# Substitutions in a minibinder against adenylate kinase

The target is adenylate kinase from Flavobacteriaceae, possibly a single domain of it: MRKLNILFLDFGLSKDKTESALSYELNSSVFNLGKSLREQLRKDDDLGKEMMKLLDSGKMLTTDIIGKFISKNLKEIDDNVLLAEYPRTVEQFNGLKKVLITENIEIENIWYFKQNEPKTFMKEHFENPKQRQWVDKYGSEIIDNWKTKFKERSEQITEIKKASDEYNWKVIEMDFVADLSTEYIQQRIKDCA

The starting design is a 63-residue minibinder: MTEEEVQSGIRALKEIYVHSDDDEDDDIIVDLLIHPNSPNHLPNLRNFLKIIAKKYEEKIKKQ

The binder meets the target with three helices and their connecting loops. Helix 1 lies against a largely nonpolar patch that includes target Leu37, Leu41, Met52, Leu55 and Met60. Helix 2 presents aspartates to target Arg38, Arg88, Lys149 and Arg153, while helix 3 runs along the target from Trp134 to Glu152.

All structures here are computed, as is every verdict on whether a change strengthens, weakens or preserves binding. Each new design is built from and compared with the working design, the best found up to that point.

## Design 1: Tyr17Phe and Val30Tyr

The pair Tyr17Phe and Val30Tyr is predicted to underperform the working design. In helix 1, Phe17 keeps the packing on target Leu37, Arg38 and Leu41 but lacks the hydroxyl that bonded to the backbone of Gly34 and Arg38. In helix 2, Tyr30 leaves target Arg88 for Leu33, Gly34, Leu37 and Glu85. This design alone cannot show which substitution is costly.

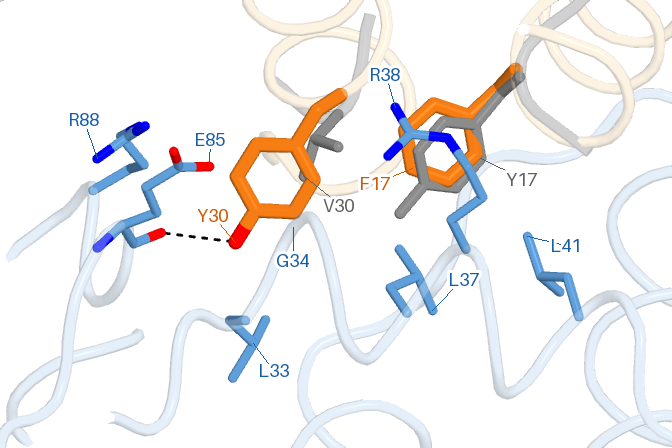
Tyr17Phe and Val30Tyr near target Leu37, Arg38 and Arg88, with old side chains gray, new ones orange and target residues blue. These views use one predicted model apiece and draw its polar contacts as dashes; only those that persist from model to model count as bonds in the text.

## Design 2: Tyr17Phe

Upon Tyr17Phe alone, the modelled complex forms about as readily as before. The ring still rests on target Leu37, Arg38 and Leu41, and the residue's backbone still bonds to Arg38. The hydroxyl thus appears dispensable, perhaps because its hydrogen bonds only repay the cost of taking it out of water. The working design is unchanged.

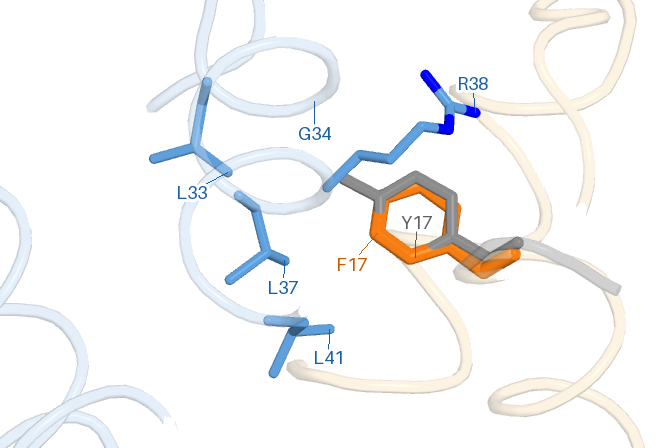
Tyr17Phe beside target Gly34, Leu37, Arg38 and Leu41.

## Design 3: Val30Tyr

With Val30Tyr alone, the binder is expected to rank below the working design, which implicates this substitution in design 1. Tyrosine touches more of the target than valine and bonds to the backbone of target Glu85. However, as in design 1, binder Asp27 loses its backbone hydrogen bond to target Arg88. The large ring probably makes room for itself by disturbing its neighbors.

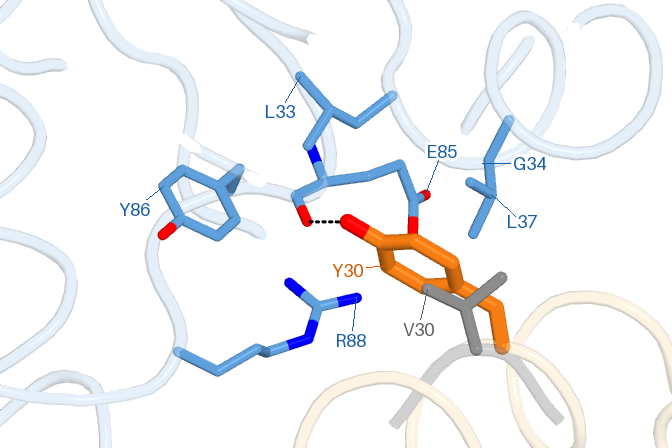
Val30Tyr among target Leu33, Leu37, Glu85 and Arg88.

## Design 4: Val18Leu and Asn47Arg

Val18Leu with Asn47Arg is predicted to outperform the working design. In helix 1, the longer Leu18 keeps valine's contacts with target Leu41 and Arg42 and also reaches nonpolar Met52. In helix 3, Asn47 only grazed target Asn145, whereas Arg47 lies against both Asn145 and Thr148. Either extension could help, and both are carried forward as the new working design.

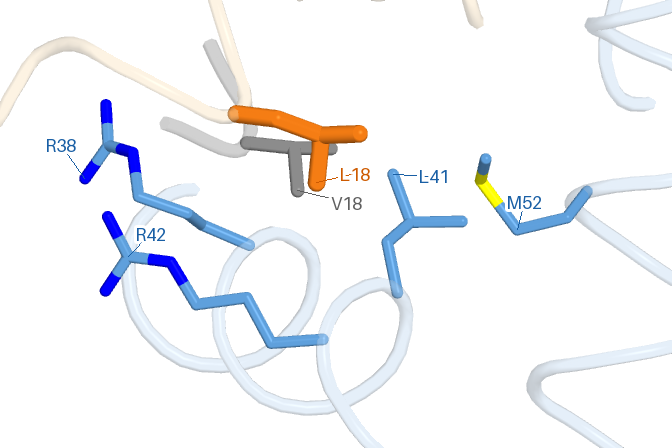
Val18Leu near target Leu41, Arg42 and Met52.

## Design 5: Arg11Glu, Lys14Gln and Asp27Glu

Upon Arg11Glu, Lys14Gln and Asp27Glu, the complex is predicted to form far less readily, and no reliable binding arrangement emerges. Previously, Arg11 rested on target Asp56 and Lys14 formed a salt bridge with it. Replacing these positive groups with an acid and a neutral amide plausibly makes helix 1 a poor partner for that aspartate. Lengthening Asp27, which paired with target Arg88 and Arg153, may also contribute.

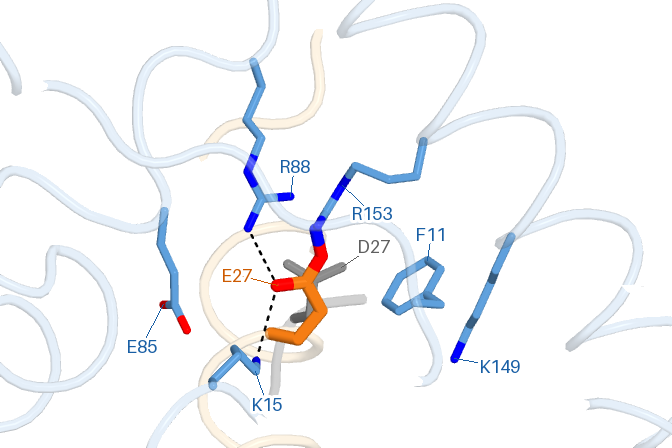
Asp27Glu with target Lys15, Glu85, Arg88 and Arg153.

## Design 6: Asp27Glu, Val30Glu and Lys55Trp

With Asp27Glu, Val30Glu and Lys55Trp, the binder is expected to rank far below the working design. Glu27 trades a salt bridge with target Arg88 for one with Lys15, while Glu30 pairs with Arg88. Both new carboxylates lie near target Glu85, where repulsion may outweigh these attractions. In helix 3, Trp55 gives up lysine's contact with target Trp134 for Lys137 and Tyr138. The loss cannot be assigned to one substitution.

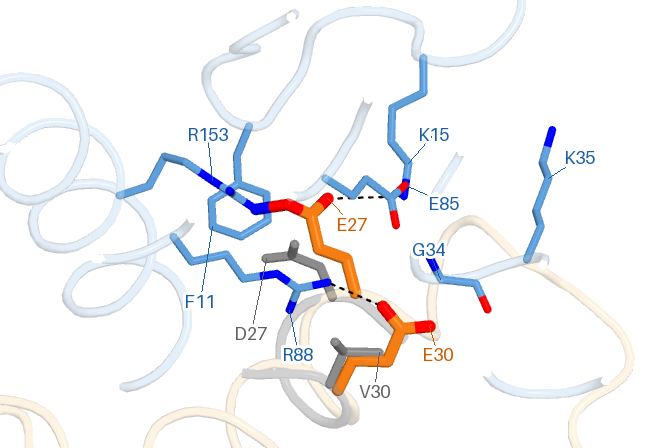
Asp27Glu and Val30Glu around target Lys15, Glu85, Arg88 and Arg153.

## Design 7: Ile10Leu and Ile51Leu

The pair Ile10Leu and Ile51Leu is predicted to underperform the working design by a wide margin. Leu10 keeps the helix 1 contacts with target Gly58 and Met60 and adds Lys59. Leu51, in helix 3, stays on target Ile142 but exchanges Tyr138 for Asn145. These modest shifts do not explain so large a loss, although they suggest that even moving a side-chain branch can matter.

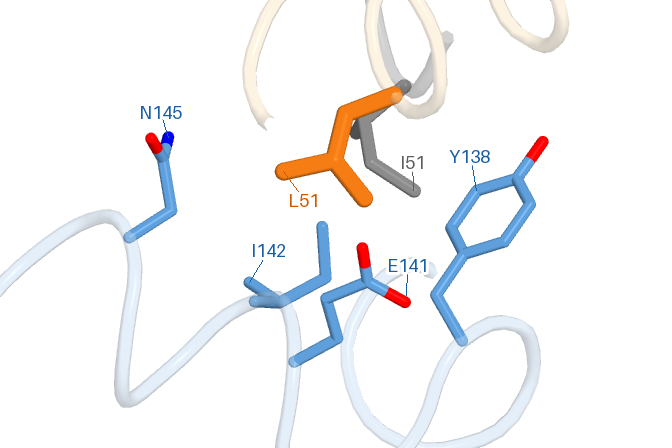
Ile51Leu near target Tyr138, Ile142 and Asn145.

## Design 8: Arg47Asp

Upon Arg47Asp, the modelled complex forms less readily. The short aspartate loses arginine's packing on target Asn145 and Thr148 and places a negative charge near target Glu141. Both reach and charge therefore seem to favor arginine, which stays in the working design.

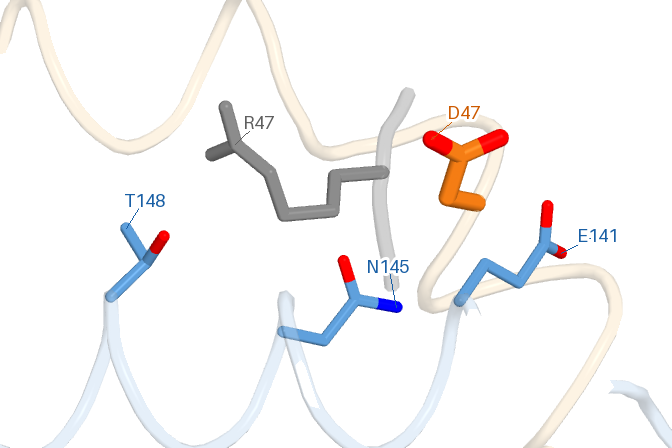
Arg47Asp beside target Glu141, Asn145 and Thr148.

## Design 9: Lys14Glu, Leu32Glu and Phe48Gly

With Lys14Glu, Leu32Glu and Phe48Gly, the binder is expected to rank far below the working design, and its position on the target becomes uncertain. Lys14Glu turns the salt-bridge partner of target Asp56 into a like charge. Leu32Glu puts an acid where leucine brushed target Met60. Phe48Gly removes a ring from target Asn145 and introduces a residue that tends to destabilize helices. Any of these could be responsible.

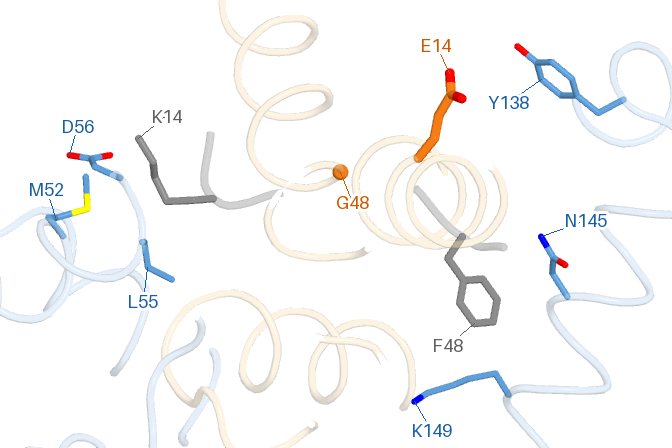
Lys14Glu and Phe48Gly, with the variant overlaid on the earlier design's pose, near target Met52, Asp56, Asn145 and Lys149.

## Design 10: Pro36Asp

Pro36Asp is predicted to outperform the working design. In the loop after helix 2, proline made no lasting contact, whereas aspartate touches target Thr89. Meanwhile, binder Ile34 loses its contacts with target Leu61, Arg88 and Gln92, so the contacts offer no clear explanation. Removing proline's backbone constraint may let the loop settle more favorably. Asp36 joins the working design.

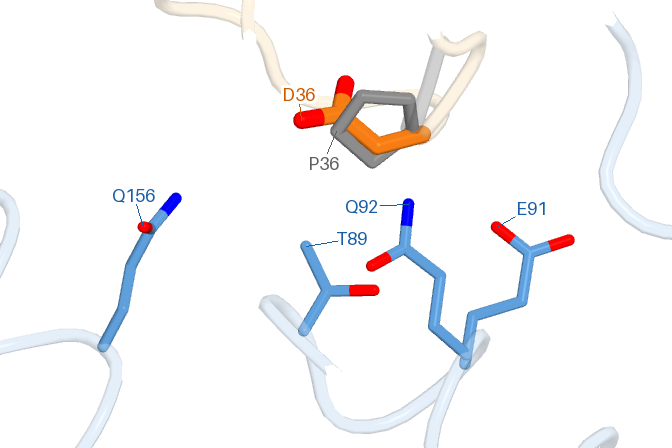
Pro36Asp near target Thr89, Glu91 and Gln92.

## Design 11: Asp21Lys and Asp31Glu

Upon Asp21Lys and Asp31Glu, the complex is predicted to form about as readily as before. Lys21, in the first loop, forfeits the salt bridge to target Arg42 and only skims Arg38. In helix 2, Glu31 keeps salt bridges to target Arg88 and Lys149, adds one to Arg153 and hydrogen-bonds to Gln156. The effects may cancel, or both may be small. Neither substitution is kept.

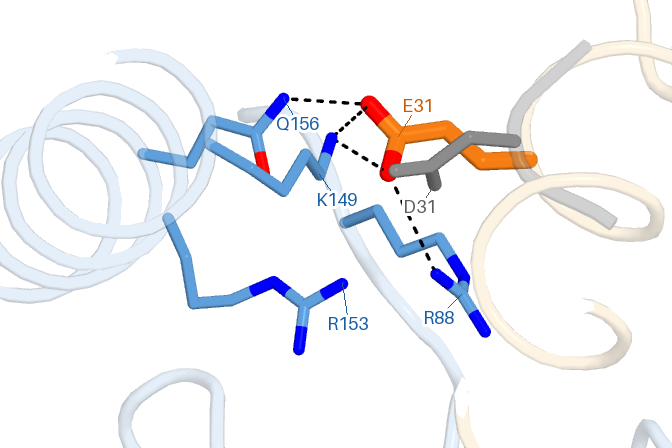
Asp31Glu among target Arg88, Lys149, Arg153 and Gln156.

## Design 12: His35Asn, Asn37Pro and Phe48His

With His35Asn, Asn37Pro and Phe48His, the binder is expected to rank below the working design. In the loop, Asn35 loses histidine's packing on target Met60 and the backbone hydrogen bond to Leu61. Pro37 touches Met60 but gives up a hydrogen bond to target Glu91. His48 replaces phenylalanine's packing on target Asn145 and Lys149 with hydrogen bonds to Asn145 and Glu152. The new interactions apparently fail to compensate, though the individual effects are unresolved.

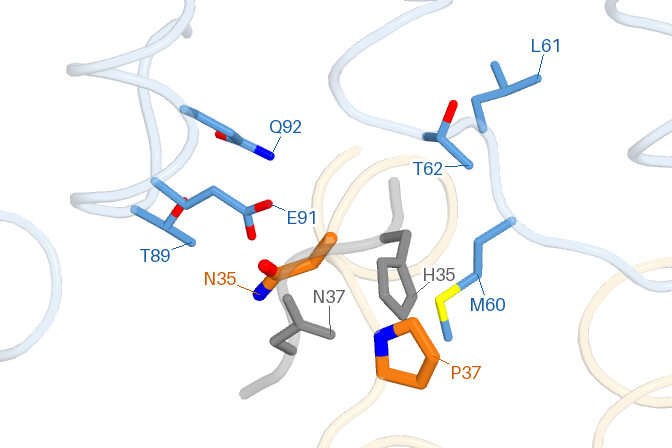
His35Asn and Asn37Pro beside target Met60, Leu61 and Glu91.

## Design 13: Gly9Ser, Tyr17Phe and Ile51Glu

The set Gly9Ser, Tyr17Phe and Ile51Glu is predicted to outperform the working design. Glu51 leaves target Tyr138 but stays on Ile142, hydrogen-bonds to Asn145 and forms a salt bridge with Lys149. Its carbon stem and charged tip suit this mixed surface. Phe17 retains its ring packing and was neutral in design 2. Position 9 has no stable target contact with either residue, though serine may steady helix 1. Glu51 is a plausible source of the gain, but it is not tested alone. All three enter the working design.

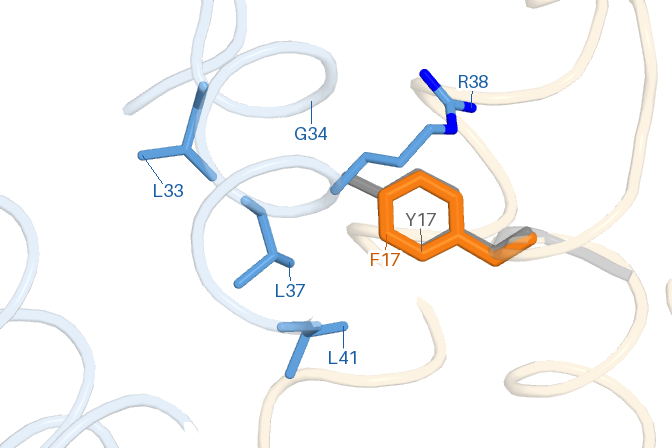
Tyr17Phe against target Leu37, Arg38 and Leu41.

## Design 14: Val30Tyr and Lys54Arg

Upon Val30Tyr and Lys54Arg, the modelled complex forms less readily. Val30 now rests on target Leu37, and tyrosine extends from there to Leu33, Gly34, Glu85 and Arg88. Once again, binder Asp27 loses its backbone bond to target Arg88. In helix 3, Arg54 keeps lysine's contact with target Tyr138 and adds a salt bridge to Glu141, but the pair is not retained.

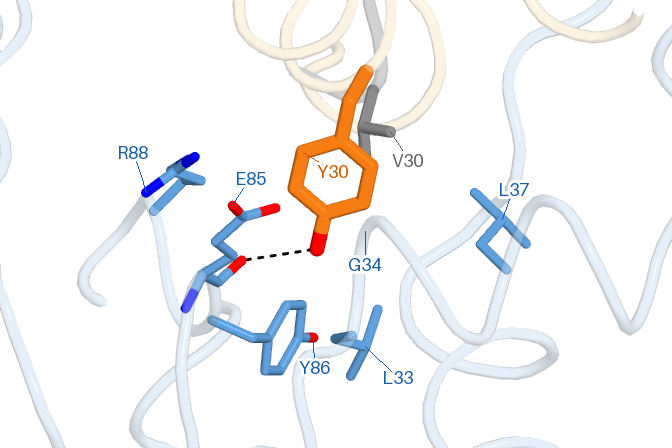
Val30Tyr near target Gly34, Leu37, Glu85 and Arg88.

## Design 15: Val30Tyr

With Val30Tyr alone, the binder is expected to rank far below the working design. The ring again reaches past target Leu37 to Glu85, and the bond from the backbone of binder Asp27 to target Arg88 disappears, as in every Tyr30 design. Binder His35 also leaves target Met60. The milder loss in design 14 hints that Arg54 offsets some of the cost.

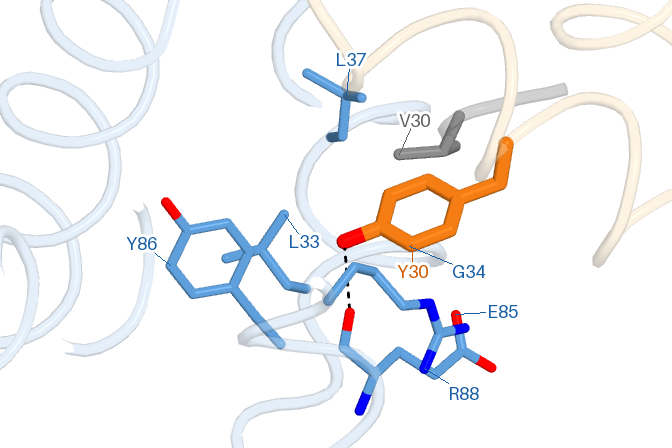
Val30Tyr with target Leu33, Leu37, Glu85 and Arg88.

## Design 16: Lys55Glu

Lys55Glu is predicted to underperform the working design by a large margin. Glu55 gains a salt bridge to target Lys137 and a hydrogen bond to Tyr138 but abandons Trp134, as Trp55 did in design 6. Binder Phe48 also loses its packing on target Asn145 and Thr148. Lysine's long chain may be a better partner for the tryptophan ring, helping to hold helix 3 in place.

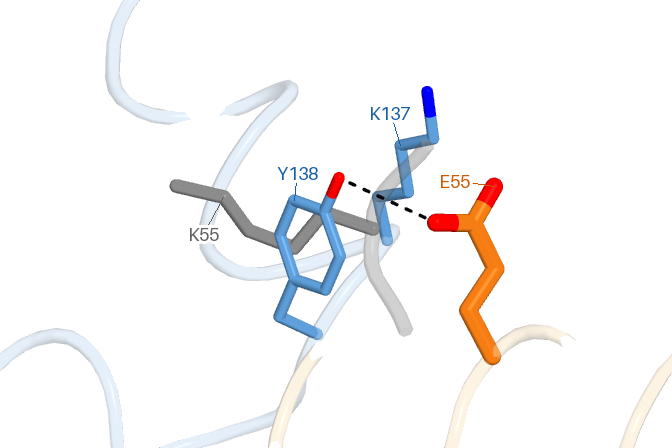
Lys55Glu near target Lys137 and Tyr138, with the old binder overlaid on the new pose.

## The resulting binder

Design 13 is the best overall, carrying Gly9Ser, Tyr17Phe, Val18Leu, Pro36Asp, Asn47Arg and Ile51Glu. It is predicted to bind far better than the starting design, and its interface is modelled with confidence.

Its sequence is: MTEEEVQSSIRALKEIFLHSDDDEDDDIIVDLLIHDNSPNHLPNLRRFLKEIAKKYEEKIKKQ

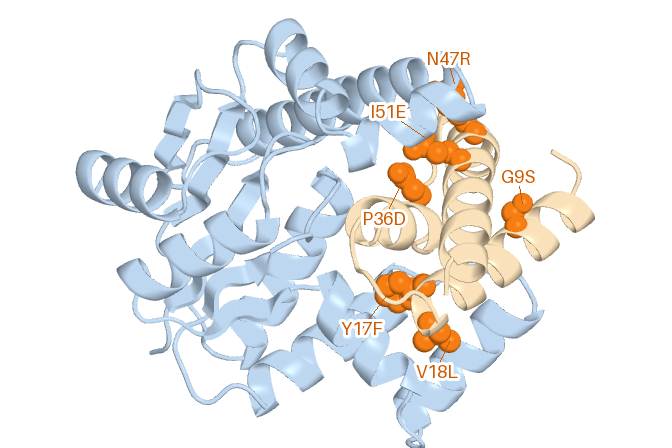
The whole final complex, with the target pale blue, the binder pale orange and side chains that differ from the start as orange spheres.

## What this target wants from a binder

On helix 1, the predictions favor nonpolar packing: Ile10 on target Leu55 and Met60, either Phe or Tyr at position 17 on Leu37 and Leu41, and Leu18 reaching Met52. They also favor positive residues at positions 11 and 14, facing target Asp56, although this evidence comes from combined substitutions.

On helix 2, they favor acids toward the target's arginines, with Asp at positions 26 and 27 and Asp or probably Glu at 31. Position 30 does best with compact valine, and the following loop with His35 against target Met60 and Asp rather than Pro at 36.

On helix 3, they favor long side chains matched to their surroundings: Arg47 and Phe48 over target Asn145 and Thr148, Glu51 toward Lys149, and Lys55 on Trp134.

The predictions argue against tyrosine at position 30, acids at 47 or 55, added negative charge near target Asp56 or Glu85, and the paired leucines at 10 and 51. A new hydrogen bond or salt bridge is no assurance of a predicted gain when it displaces contacts that already seat the binder.